User: The target is the DUF695 domain-containing protein from Capnocytophaga.

Target sequence: MCYILIISTDFPKDLALYNSENLFFEKMQNPSKINLKYPYCYEVATMAPNSCSCHLRVFEQSLAQDIGFCELQDWLEEKDNDENILNTQLLFKIIKNLVDEGFKVDSFLYWNGEEPIAQQKIEVNLNQTDETHFALFENTYFNYLGNTKDN

Starting minibinder sequence: MSFEERYRALYDFKEFKLNQALAAIERVDQAPPEIRRLFGEKFALVIEASEELERSEGEEALEKLEAVVRALLELKRFRHSNGV

Folding the sequences together gives this model.
């Protein structure tokens, strides 16, 4: 069993056009059971096609901060992995490009075999989020926003 | 964030993770005896930390809540590694 990241968007082309060596967007056939908001839904595979989302930066819990997203929590014994960071930064760049072009994107991460229920819902301000501090949270719905007061 | 907002958010997270662990009991009951024993040991640590949280007051309560969360995450890592 492993992590599953699902993403939805109103971008009309297949996100597989953004596939890379270690990151794959795989279109879902039956998305109606998913807590995602936009019409085109994908599972994100890491390291190989048809695999899980386990090679992403996932933290257990964090309180979103104004300093660009989140930081490691020593008291939670969280750890970083360079490959997970790189894959997550690539994912962030793709999401940011879509939102900057005016498309909507959201995501939800859960552990396969557990109920895909959102514990929290976060609006991610991409213009105020430092990609080096971006991470996904278990059982957390993200809605990605490109609008800032500075733009 | 205020102390109250941080405490409430962490408390809600703790409750969510506790409910996930409770939901896993049925799967644990069907696991090998060693897995059931280890689950019981780790769950007992969650209970102990929860009792300390219940007895805590004021500023100490956040520290005790963090201890409950840490115990739940240790239990979660055990469950995930063992497919329960």

Model: All structures and binding effects here are model predictions, with no measurements behind them.

User: What does Phe13→Met + Leu73→Lys do to the binder?

Model: Predicted affinity falls sharply. Phe13, in helix 1, rests against the target's Glu60, Gln61 and Gln119, and Leu73, in helix 3, against its Glu60 and Leu76. The mutant has no reliable placement, so its contacts are unknown, but burying a charge at 73 could be costly.

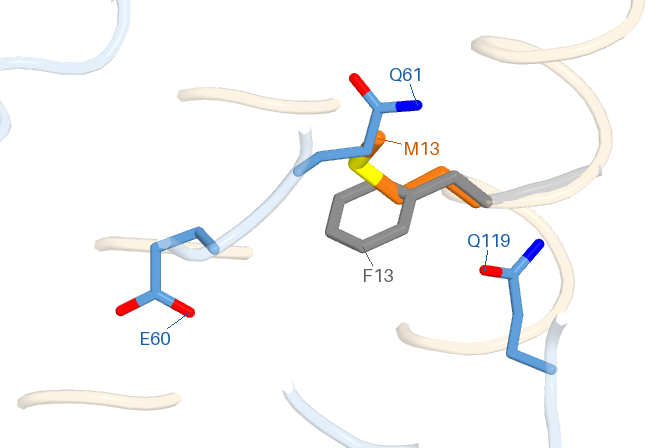
Phe13→Met overlaid on the earlier pose near target Glu60, Gln61 and Gln119, with the old side chain gray, the new one orange and target residues blue. Each close-up shows one of several predicted models, with close polar atoms joined by dashes; some don't hold up in repeat predictions, and the text doesn't count them.

User: What about Phe13→Met + Arg70→Ala?

Model: It is predicted to bind far worse, again without a trustworthy pose. Alanine cannot make Arg70's hydrogen bond to the backbone of target Trp75. Both mutants so far share Met13, but neither isolates it.

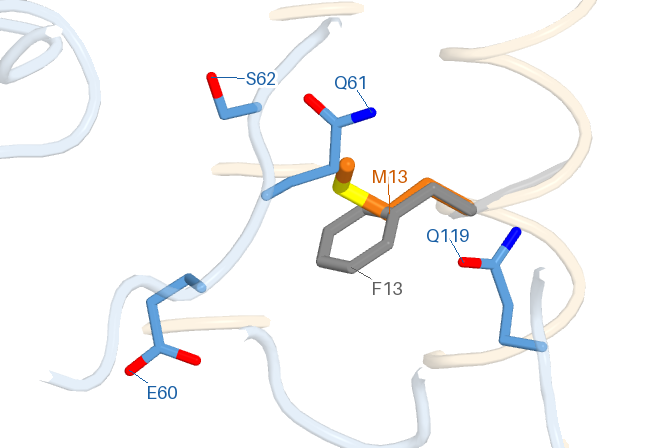
Phe13→Met overlaid on the earlier pose near target Glu60, Gln61, Ser62 and Gln119.

User: And Gln20→Glu + His80→Ala?

Model: The pair is predicted to be very harmful, leaving the pose uncertain. Gln20 hydrogen-bonds to the target's Glu114 and Asn139, while His80 touches its Trp111 and also bonds to Glu114. Glutamate would probably repel Glu114, and alanine has no side-chain donor to offer it.

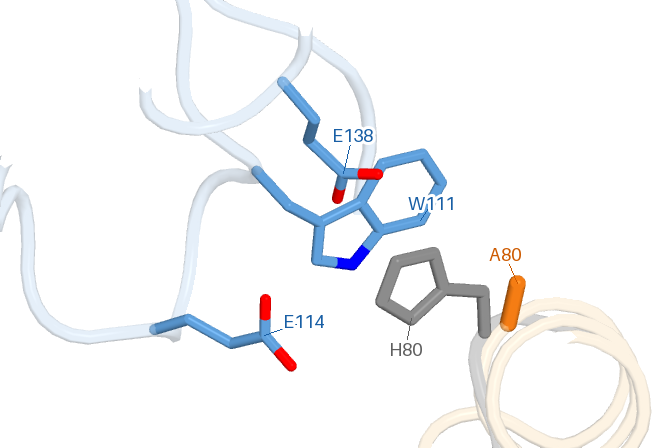
His80→Ala overlaid on the earlier pose near target Trp111, Glu114 and Glu138.

User: How does Phe13→Leu + Ala44→Gly fare?

Model: It is predicted to bind better and becomes the running best. Leu13 touches target Ser62 in place of phenylalanine's partners. Position 44, in helix 2, has no lasting target contact either way. The smaller leucine may fit more easily, though glycine could contribute indirectly.

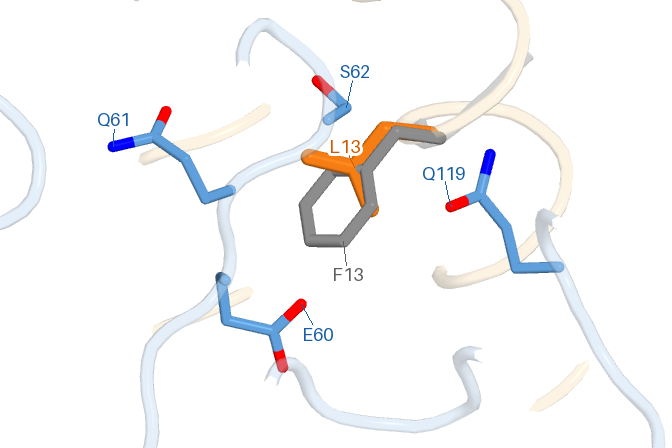
Phe13→Leu with target Glu60, Gln61, Ser62 and Gln119.

User: On that design, what does Asp12→Ala + Glu66→Ala do?

Model: Predicted affinity drops steeply. Position 12 still only grazes target Gln119, and position 66 still lies against target Trp75, so the contacts do not explain the loss.

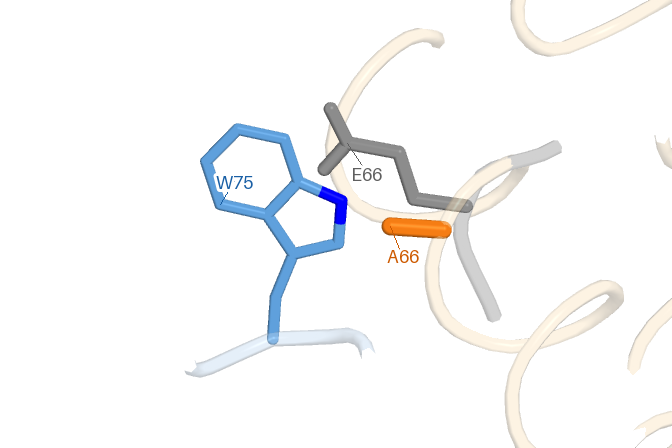
Glu66→Ala beside target Trp75.

User: What about Lys76→Glu + Arg79→Lys?

Model: This mutant is predicted to bind much worse and cannot be placed reliably. Lys76 forms salt bridges with the target's Glu60 and Glu138, and Arg79 with its Glu114. Reversing the charge at 76 seems the likelier cause, since position 79 stays positive.

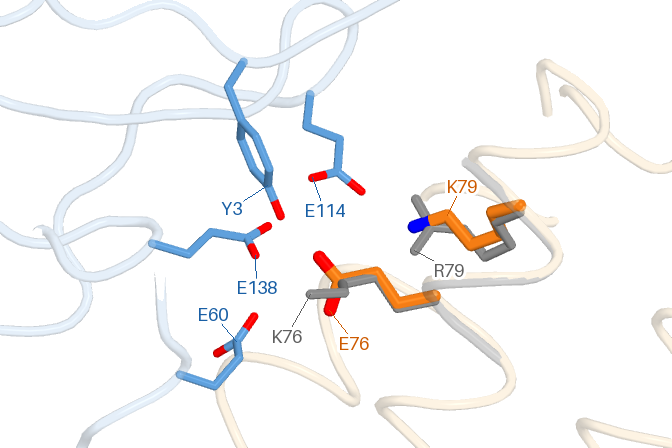
Lys76→Glu + Arg79→Lys overlaid on the earlier pose near target Tyr3, Glu60, Glu114 and Glu138.

User: And Leu73→Ile + His80→Asp?

Model: These are predicted to be very harmful together, and no dependable pose emerges. Aspartate would bring negative charge to where His80 bonds with target Glu114. Isoleucine stays hydrophobic, but its branching may alter the fit against target Glu60 and Leu76.

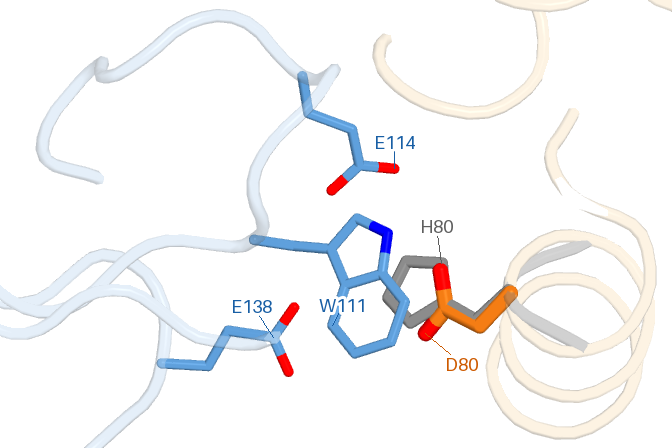
His80→Asp overlaid on the earlier pose near target Trp111, Glu114 and Glu138.

User: What happens with Glu66→Gln + Arg70→Asp?

Model: Predicted affinity falls. In the running best, Glu66 and Arg70 both lean on target Trp75. The mutant sits differently, and neither replacement keeps a stable target contact. Aspartate may be too short to cover the ring as arginine does.

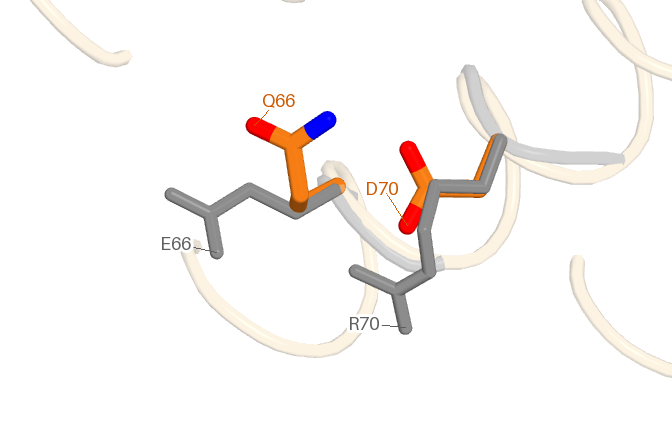
Glu66→Gln + Arg70→Asp, with the old binder overlaid on the new pose and no target residue near enough to draw.

User: How about Glu66→Lys + His80→Arg?

Model: Predicted affinity rises, and both mutations enter the running best. Lys66 keeps the contact with target Trp75. Arg80 stays against target Trp111, replaces histidine's hydrogen bond to Glu114 with salt bridges to Glu114 and Glu138, and hydrogen-bonds to target Tyr3. A long, positive side chain plausibly suits this acidic patch, though either mutation may contribute.

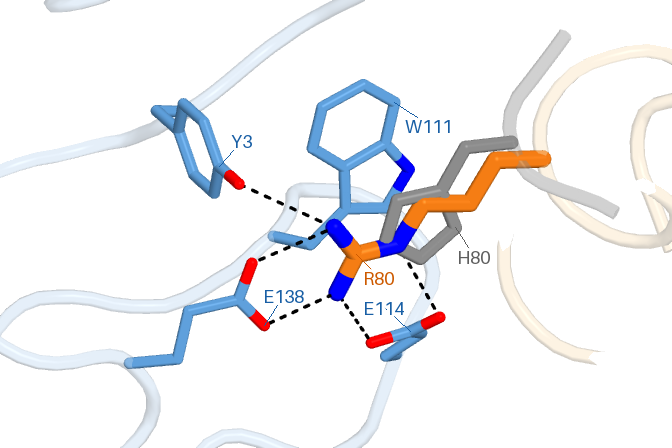
His80→Arg with target Tyr3, Trp111, Glu114 and Glu138.

User: From there, what does Lys66→Arg + Arg80→Tyr do?

Model: It is predicted to bind far worse. The pose shifts and neither position holds on to the target, perhaps because tyrosine cannot replace Arg80's salt bridges. Binder Lys76 gains packing against target Glu60, but binder Met1 leaves target Leu63, and binder Arg77 loses its salt bridge to target Glu77.

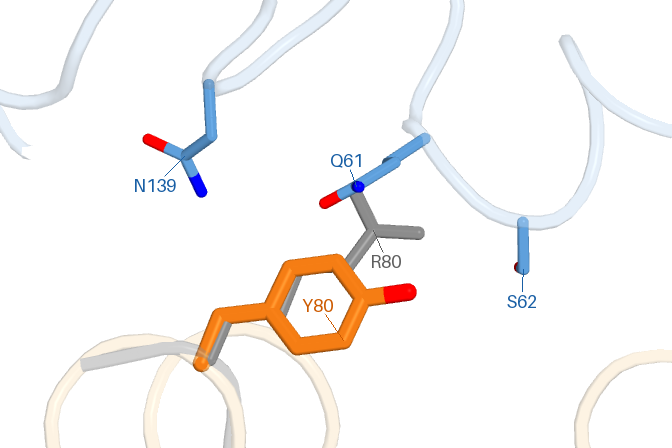
Arg80→Tyr, with the old binder overlaid on the new pose, near target Gln61, Ser62 and Asn139.

User: And Met1→Gln + Lys17→Arg?

Model: This pair is predicted to be helpful and is carried into the running best. Gln1 keeps methionine's contact with target Leu63 and adds packing and a backbone hydrogen bond with target Gln65. Arg17 retains lysine's salt bridges to target Glu60 and Glu138, while its broader charged tip also bonds to Asn139. Binder Gln20 switches from Asn139 to Glu114, and binder Arg80 loses its bond to Tyr3.

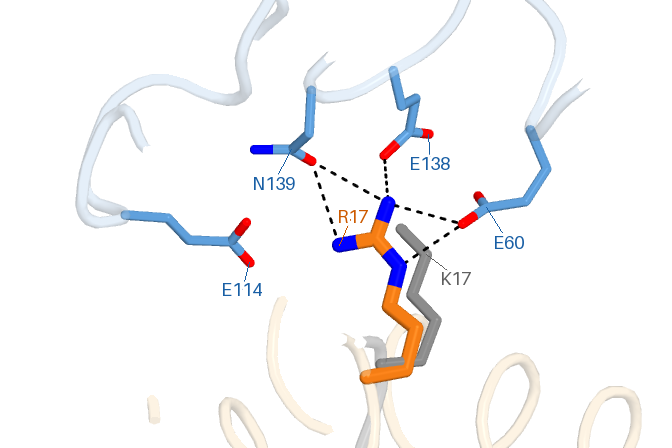
Lys17→Arg with target Glu60, Glu114, Glu138 and Asn139.

User: What about Lys66→Ile + Arg80→Trp?

Model: Predicted affinity falls a long way, and the pose becomes unreliable. Bulky, neutral tryptophan cannot form Arg80's salt bridges with target Glu114 and Glu138. Whether isoleucine could replace Lys66 against target Trp75 remains unclear.

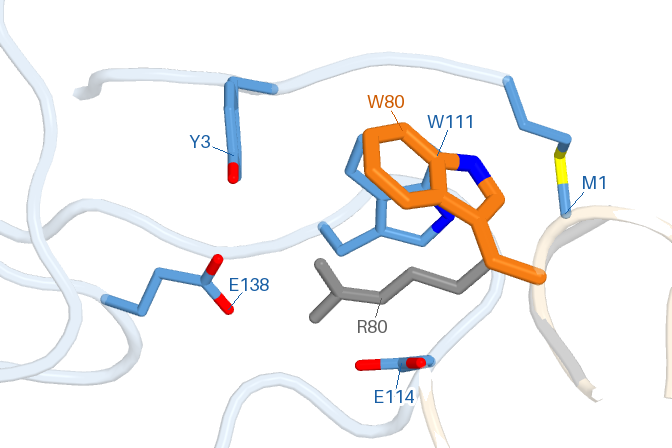
Arg80→Trp overlaid on the earlier pose near target Tyr3, Trp111, Glu114 and Glu138.

User: How does Leu13→Tyr + Lys76→Arg turn out?

Model: It is predicted to bind much worse. Tyr13 keeps leucine's current contacts with target Glu60 and Gln61, reaches Gln119 and hydrogen-bonds to Glu60's backbone. Arg76 adds target Glu114 to lysine's salt-bridge partners. However, binder Arg80 trades Glu114 for Glu60, binder Arg17 loses Glu60, and binder Gln1 leaves target Leu63. The larger side chains may gain their contacts by displacing others.

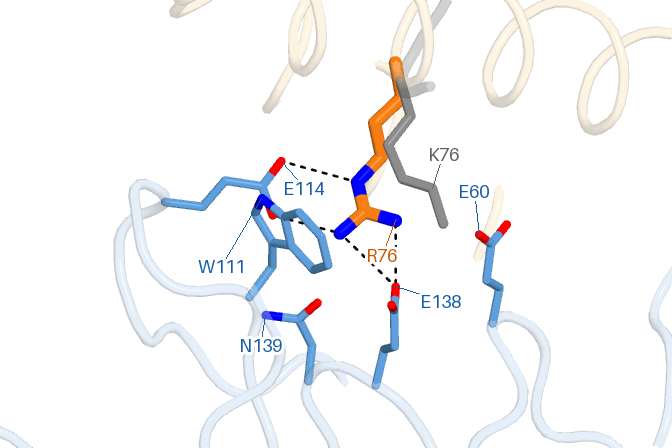
Lys76→Arg with target Glu60, Trp111, Glu114, Glu138 and Asn139.

User: And Glu5→Gln + Arg17→Tyr?

Model: The combination is predicted to be very harmful. Position 5 has no persistent target contact either way. Tyr17 gives up arginine's links to target Glu60, Glu138 and Asn139 for a hydrogen bond to Glu60's backbone, so lost charge pairing is the likely cause. Binder Arg77 picks up Glu60, but binder Gln1 and Gln20 lose target Leu63 and Glu114, respectively.

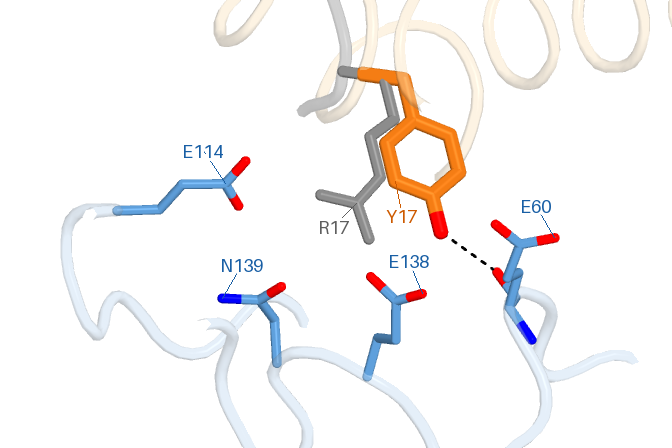
Arg17→Tyr with target Glu60, Glu114, Glu138 and Asn139.

User: What does Arg70→Glu + Arg80→Val do?

Model: Predicted affinity drops sharply. The binder adopts another pose, with position 70 no longer against target Trp75. Val80 still touches target Trp111 but has no salt bridges, suggesting that hydrophobic contact alone is insufficient there.

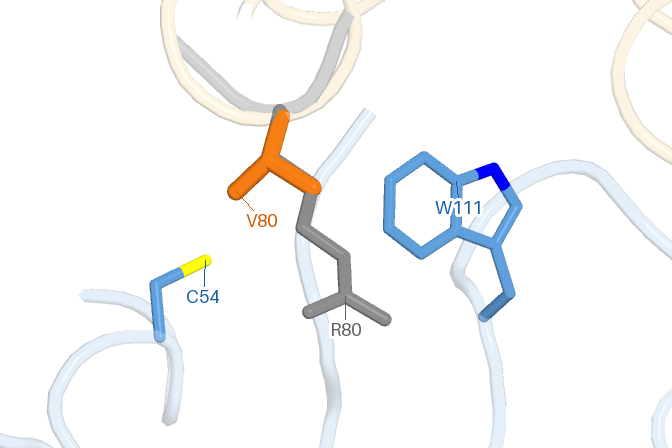
Arg80→Val, with the old binder overlaid on the new pose, near target Cys54 and Trp111.

User: What about Gln1→Met + Leu10→Phe?

Model: The pair is predicted to be harmless, with about the same affinity, so the running best stands. Met1 keeps target Leu63 but loses Gln65, while Phe10 keeps leucine's contact with target Trp75 and also reaches Leu63. The changes may offset each other, or both may matter little.

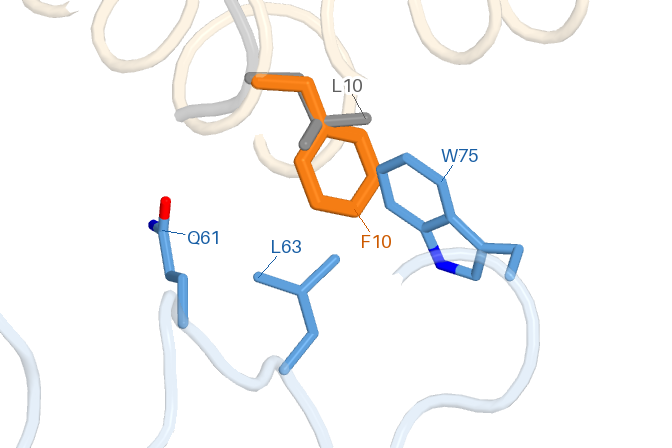
Leu10→Phe with target Gln61, Leu63 and Trp75.

User: And Leu13→Met + Arg79→Glu?

Model: It is predicted to bind worse. Met13 keeps target Glu60 but loses Gln61. Glu79 puts a like charge beside target Glu114, probably turning arginine's attraction into repulsion. Binder Gln20 also loses Glu114, although binder Arg80 regains target Tyr3.

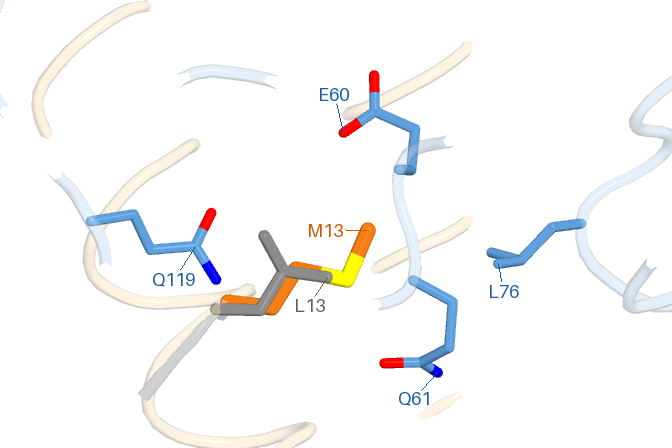
Leu13→Met with target Glu60, Gln61, Leu76 and Gln119.

User: Which design is best overall, and what does this target want?

Model: The best carries Met1→Gln + Phe13→Leu + Lys17→Arg + Ala44→Gly + Glu66→Lys + His80→Arg. It is predicted to bind far better than the start, with a confidently modelled interface.

Final sequence: QSFEERYRALYDLKEFRLNQALAAIERVDQAPPEIRRLFGEKFGLVIEASEELERSEGEEALEKLKAVVRALLELKRFRRSNGV

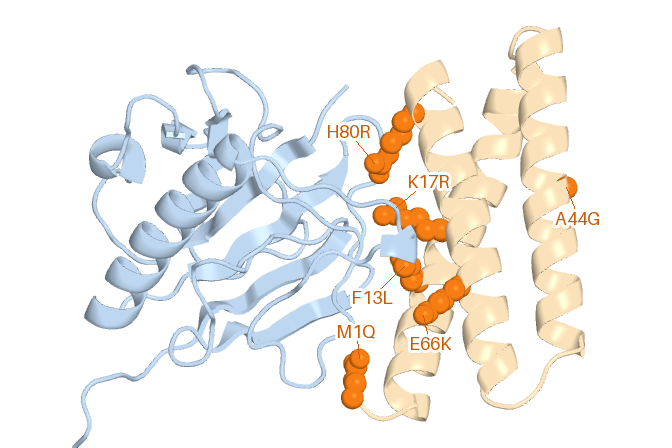
The final complex, with the target pale blue, the binder pale orange and side chains that differ from the start as orange spheres.

Mutations come in pairs throughout, so individual preferences are inferences. Above all, the predictions favor positive charge from helices 1 and 3 facing the target's Glu60, Glu114 and Glu138. Binder Arg17 and Lys76 pair with Glu60 and Glu138, Arg79 with Glu114, and Arg80 with Glu114 and Glu138 while resting on target Trp111. Neutral Gln20 adds a hydrogen bond to Glu114.

They also favor covering target Trp75 with the binder's hydrophobic Leu10 and Val69 and long-chained Lys66 and Arg70, with phenylalanine apparently tolerated at 10. Binder Leu13 and Leu73 provide medium-sized hydrophobic side chains against target Glu60, Phe16 lies against target Ile117, Gln119 and Asn139, and Gln1 reaches target Leu63 and Gln65.

The predictions argue against acidic residues at binder positions 20, 70, 76, 79 and 80, and against giving up arginine's charge at 17 or 80. Larger side chains at 13 and 76 also call for caution, since their extra contacts may come at the expense of existing salt bridges.